Our starting design is a nanobody that sits across a helix and the neighbouring strands of its target, an S24 family peptidase from Paraburkholderia. Every structure and outcome here comes from computation, with no binding measured.

The target sequence: MTERYLSFPMPNNDMRPRIKAGEAVIYDTQGGAEPGDDVVIELVDGGFIVRELIARTDDGFRLKSYAPSAVGALPTARVAAVYPVVARARPAFMKEIEANQGVQS

The starting nanobody, numbered sequentially along its chain: EVQLVESGGGLVQAGGSLRLFCAASGFTFSSYPMAWLRQAPGKRREWVALINTRGYTVYADSVKDRFTISRDNAKNTVSLQMNSLKPEDTAIYFCARLIRLNPDLWGQGTQVTVSS

The binder's CDR1 and CDR2 lie along the helix, from target A92 to Q101. CDR3 places L101 among hydrophobic target residues and N102 beside the target's N-terminal stretch. In the framework, W47 covers target Y5, V86 and A87, while D61 pairs with target R88. Substitutions are always in the binder, and each variant is compared with the reference, the best design so far.

We begin with Y56K and N102L, which together are predicted to be harmful. Y56 rests on target A92 and F93, and N102 hydrogen-bonds to the backbone of target R4 and Y5. Leucine's side chain cannot make those bonds, but the variant has no reliable placement, and either substitution could be responsible.

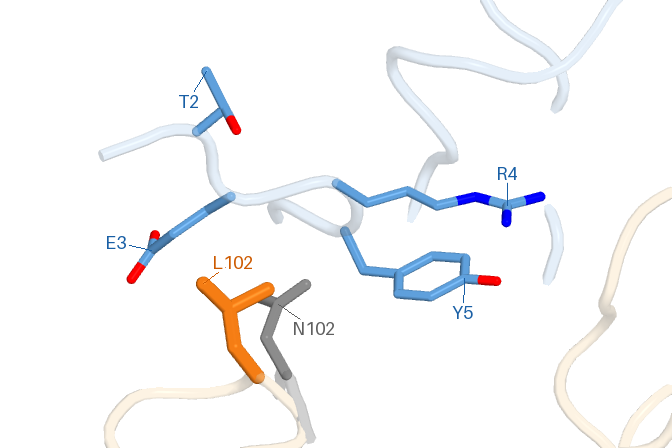
N102L is overlaid on the earlier pose near target E3, R4 and Y5, with the old side chain gray, the new one orange and the target blue. Only one of the repeated predictions is pictured each time, with dashes for its possible hydrogen bonds; the text goes by what most predictions agree on, which may be fewer bonds.

R54I with Y56E is predicted to be helpful. I54 still lies against target E96 but gives up arginine's salt bridge, while E56 only grazes target A92 and F93. Binder N52 also loses a hydrogen bond, and L101 its contact with target I97. These losses do not explain the gain, but the pair becomes the reference.

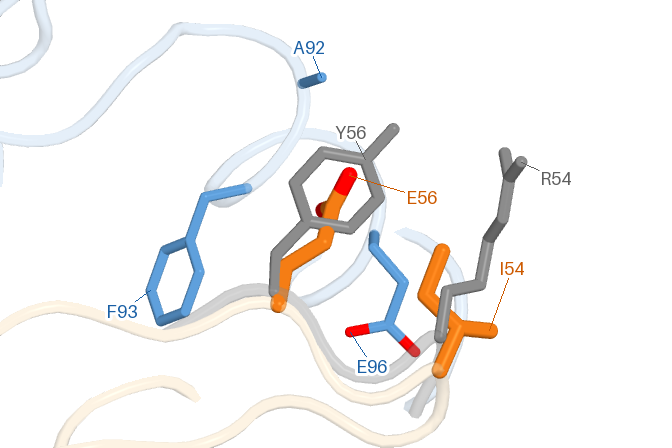
R54I and Y56E are shown with target A92, F93 and E96.

N102H, on its own, is predicted to be harmful. Asparagine lies against target E3 and Y5 and bonds to the nearby backbone, whereas histidine keeps no consistent contact. The compact amide probably fits this backbone better than a ring does.

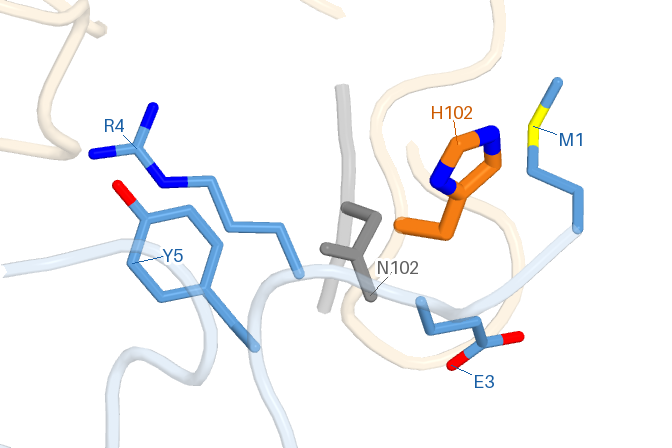
N102H is shown with target E3, R4 and Y5.

For E56I with L98N, the prediction is strongly harmful. Both original residues are peripheral, with E56 brushing target A92 and F93 and L98 brushing target Q101. Such light contacts do not explain why the model can no longer place the binder with confidence.

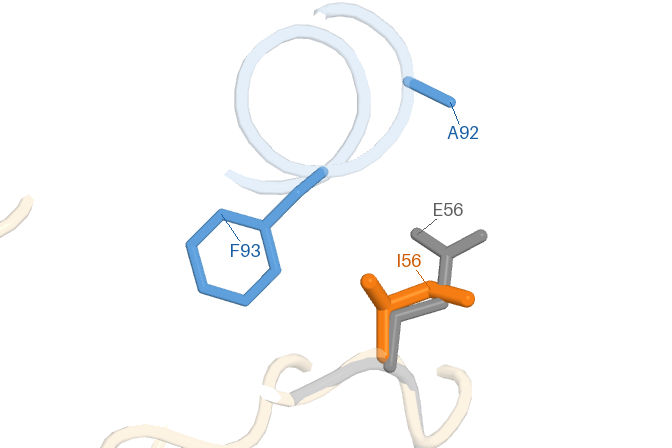
E56I is overlaid on the earlier pose near target A92 and F93.

Combining N52W, L98A and N102Y is predicted to be very harmful, and no dependable complex emerges. Tryptophan may crowd target F93 and E96, where N52 sits, and tyrosine removes the amide that bonds to the target backbone. We cannot separate these effects from that of shortening L98.

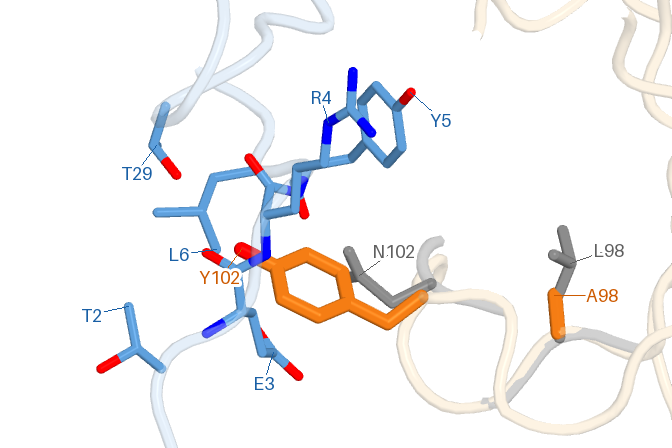
N102Y and L98A are overlaid on the earlier pose with target residues T2 to L6 and T29.

The single substitution N52V is also predicted to be harmful. Valine keeps the contacts with target F93 and E96 and adds I97, which binder L101 now reaches too. So more contact need not mean a better design. Perhaps a position next to a glutamate prefers a polar side chain.

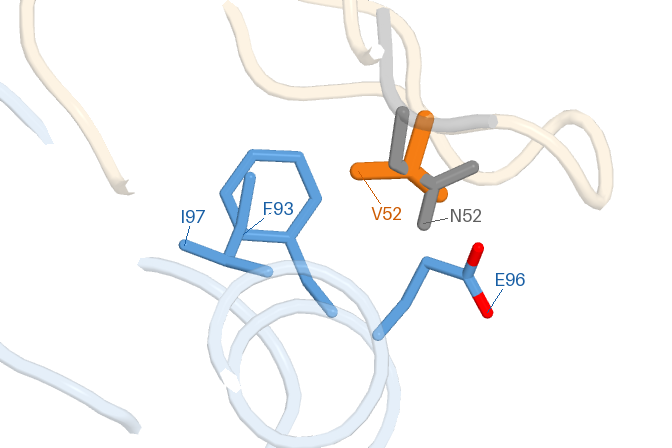
N52V is shown with target F93, E96 and I97.

P33L and V58W together are predicted to be severely harmful. P33 sits against target I97 and Q101, and V58 against target A89 and F93. Both replacements are larger, so crowding could be why the binder's position becomes uncertain.

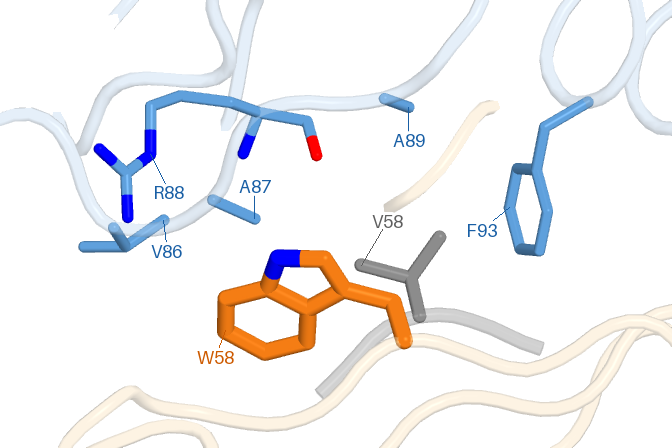
V58W is shown with target V86 to A89 and F93.

Pairing P33E with R100S gives another strongly harmful prediction, without a trustworthy pose. R100 forms a salt bridge with target E3 and lies along target E98 and Q101. Serine removes that positive charge, while glutamate brings a negative one toward hydrophobic target I97. Either might be costly.

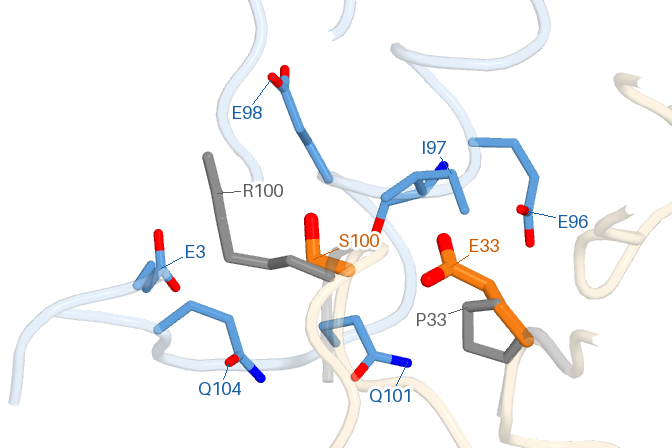
R100S and P33E are overlaid on the earlier pose near target E3, I97, E98 and Q101.

A variant carrying P33T, R100A and N102H is predicted to be very harmful as well, and fails to settle on the target. It includes the histidine that already fares poorly alone. It also gives up the proline against the helix and the salt bridge to target E3, though their separate costs remain unknown.

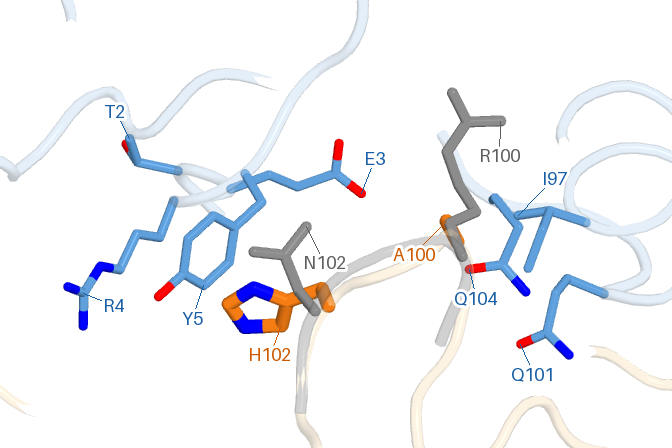
R100A and N102H are overlaid on the earlier pose near target E3, R4, Y5 and Q101.

L101N alone is predicted to be highly harmful. The leucine nestles among target Y5, L6, I26 and M94, and with asparagine there is no convincing complex. The two side chains are similar in size, which suggests that this pocket needs nonpolar chemistry.

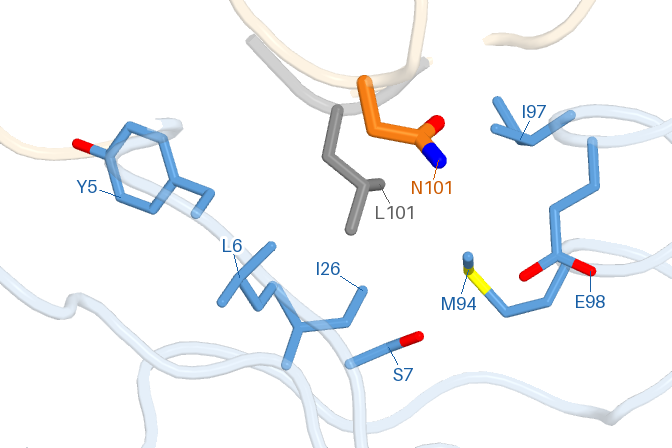
L101N is overlaid on the earlier pose among target Y5, L6, I26 and M94.

Next come N52M and I54Y, a pair predicted to be very harmful. N52 touches target F93 and E96, and I54 also leans on E96. Larger side chains may not fit this close to the helix, although the uncertain pose cannot tell us which matters.

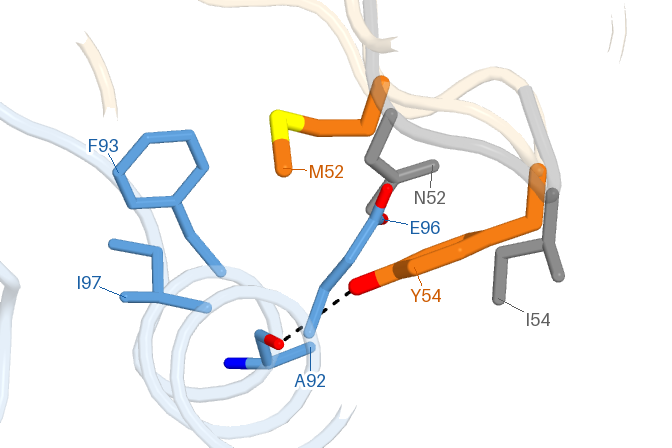
N52M and I54Y are shown with target A92, F93, E96 and I97.

With L50N, the predicted effect is again strongly harmful. L50 lies against the ring of target F93, and the asparagine variant has no well-defined placement. An amide is probably a poor cover for that aromatic surface.

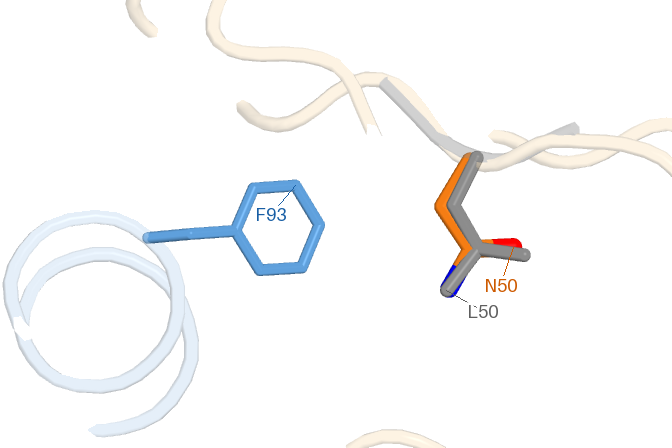
L50N is overlaid on the earlier pose beside target F93.

I54K is predicted to be helpful, and it enters the reference. Like isoleucine, lysine rests against target E96, and binder L101 regains target I97. A positive charge near glutamate plausibly helps, though no salt bridge appears. Charge may not be the whole story, since the earlier gain came with the loss of R54.

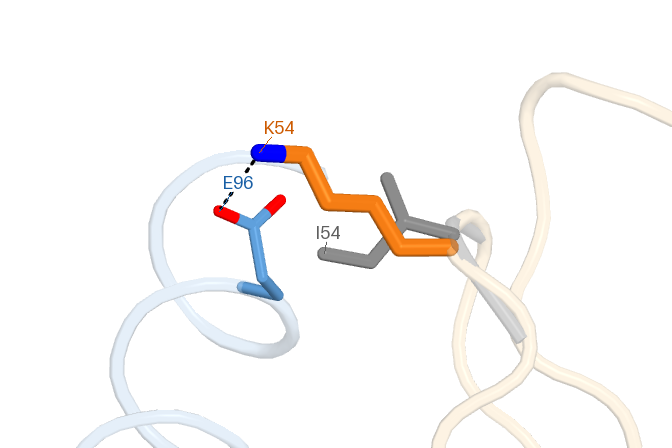
I54K is shown beside target E96.

Taken together, E56L, V58H and L101Y are predicted to be severely harmful, leaving the pose unresolved. E56 by now forms a salt bridge with target R90, which leucine cannot keep. The other substitutions bring rings into V58's place against target A89 and F93 and into L101's pocket, where they may be too bulky.

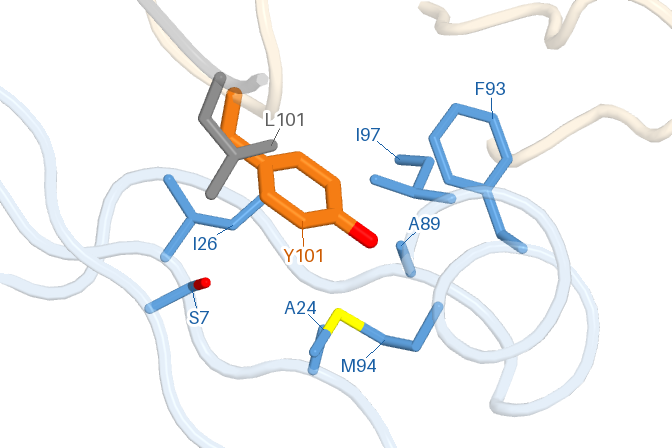
L101Y is shown with target S7, I26, F93, M94 and I97.

N52S with L101V is predicted to be harmful. Serine gains a hydrogen bond to target E96 but loses target I97. Valine keeps target Y5 and M94 while falling short of L6, I26 and I97. The thinner packing may outweigh the new bond.

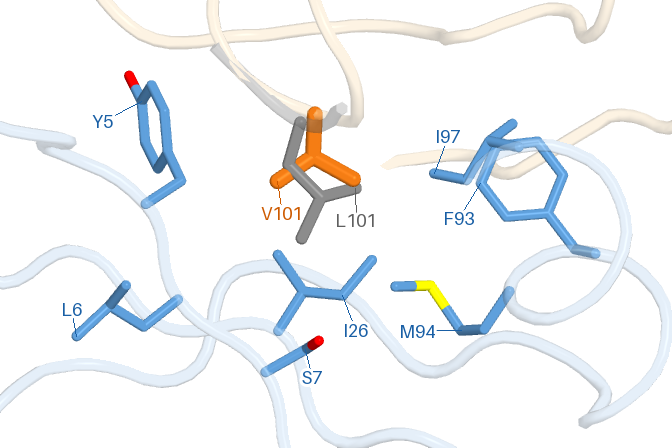
L101V is shown with target Y5, L6, I26, M94 and I97.

Now take N52S and L101V again, adding V58S. This combination is predicted to be helpful, and all three substitutions are carried forward. S58 stays against target A89, lets go of F93 and hydrogen-bonds to the backbone of target R90. The binder shifts, with V101 reaching target Y5, L6, S7 and I26, and S52 bonding to target E96. Binder R44 gains a salt bridge to target D37, while R100 loses its bridge to target E3 and R45 its bond to target R4.

Only V58S separates this variant from the previous one, so it makes the difference in this setting. The small hydroxyl side chain may let the binder settle where valine fits the pocket better.

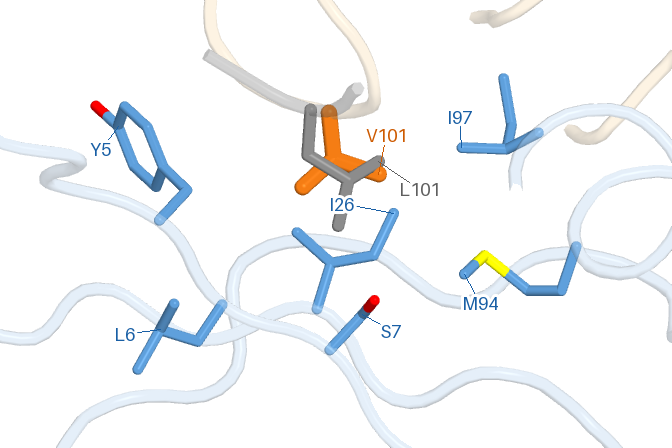
L101V is shown with target Y5, L6, S7 and I26.

Y59T is predicted to be harmless, with essentially no change, and the reference stays. Tyrosine only skims target R88 and threonine makes no lasting contact, so this position seems to contribute little.

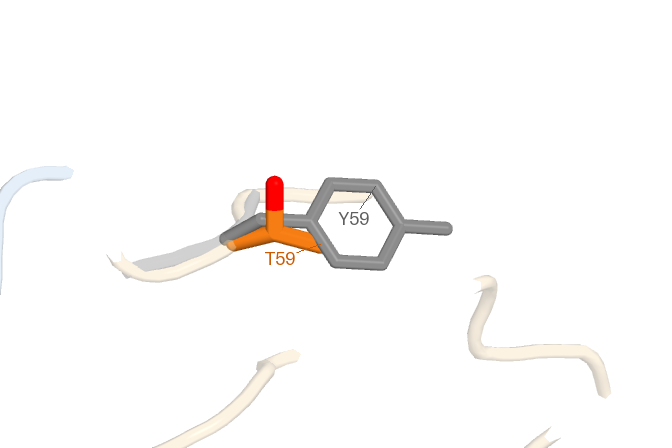
Y59T is shown with no target residue close enough to draw.

The prediction for E56T is helpful, and we keep it. Glutamate pairs with target R90 and touches A92. Threonine surrenders that salt bridge but packs against target A92 and F93 and hydrogen-bonds to E96. Binder T53 and K54 lose their hydrogen bonds to target E96, while T53 gains contact with target N100 and V101 with target M94. Threonine's methyl and hydroxyl seem well matched to this partly nonpolar, partly acidic helix face.

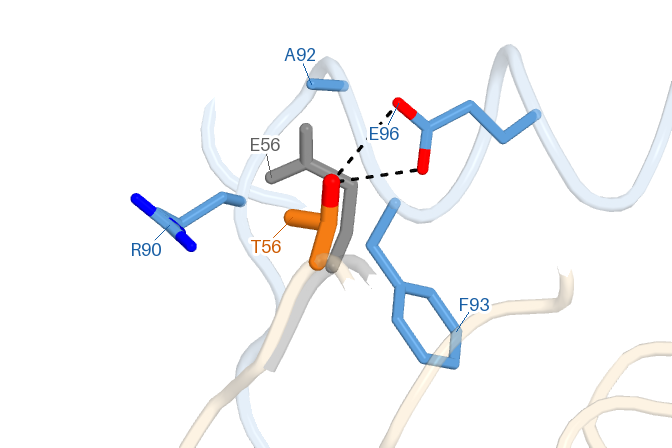
E56T is shown with target R90, A92, F93 and E96.

That variant is the best overall. It carries N52S, R54K, Y56T, V58S and L101V, and is predicted to be far better than the start, with a confidently modelled interface.

The final sequence: EVQLVESGGGLVQAGGSLRLFCAASGFTFSSYPMAWLRQAPGKRREWVALISTKGTTSYADSVKDRFTISRDNAKNTVSLQMNSLKPEDTAIYFCARLIRVNPDLWGQGTQVTVSS

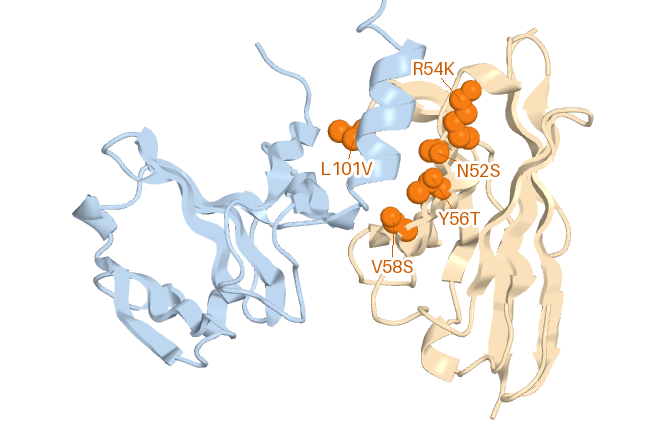
The final complex shows the target in pale blue and the binder in pale orange, with side chains changed from the start as orange spheres.

So what does this target want? The predictions favor nonpolar anchors, with L50 on target F93 and an aliphatic residue at binder position 101 against target Y5, I26 and M94. Valine serves there when accompanied by S58. They also favor N102 against the backbone of target R4 and Y5. Across CDR2, they favor small hydroxyl side chains, with S52 and T56 bonding to target E96 and S58 to the backbone of target R90, together with lysine at position 54 beside E96.

The binder's P33, W47 and L98 and the salt bridges from R44, D61 and R100 complete the modelled interface, though none is tested alone. The predictions argue against asparagine at either nonpolar anchor, histidine at 102 and valine at 52. Less certainly, since those substitutions come only in combinations, they discourage bulky side chains at 33, 52, 58 and 101.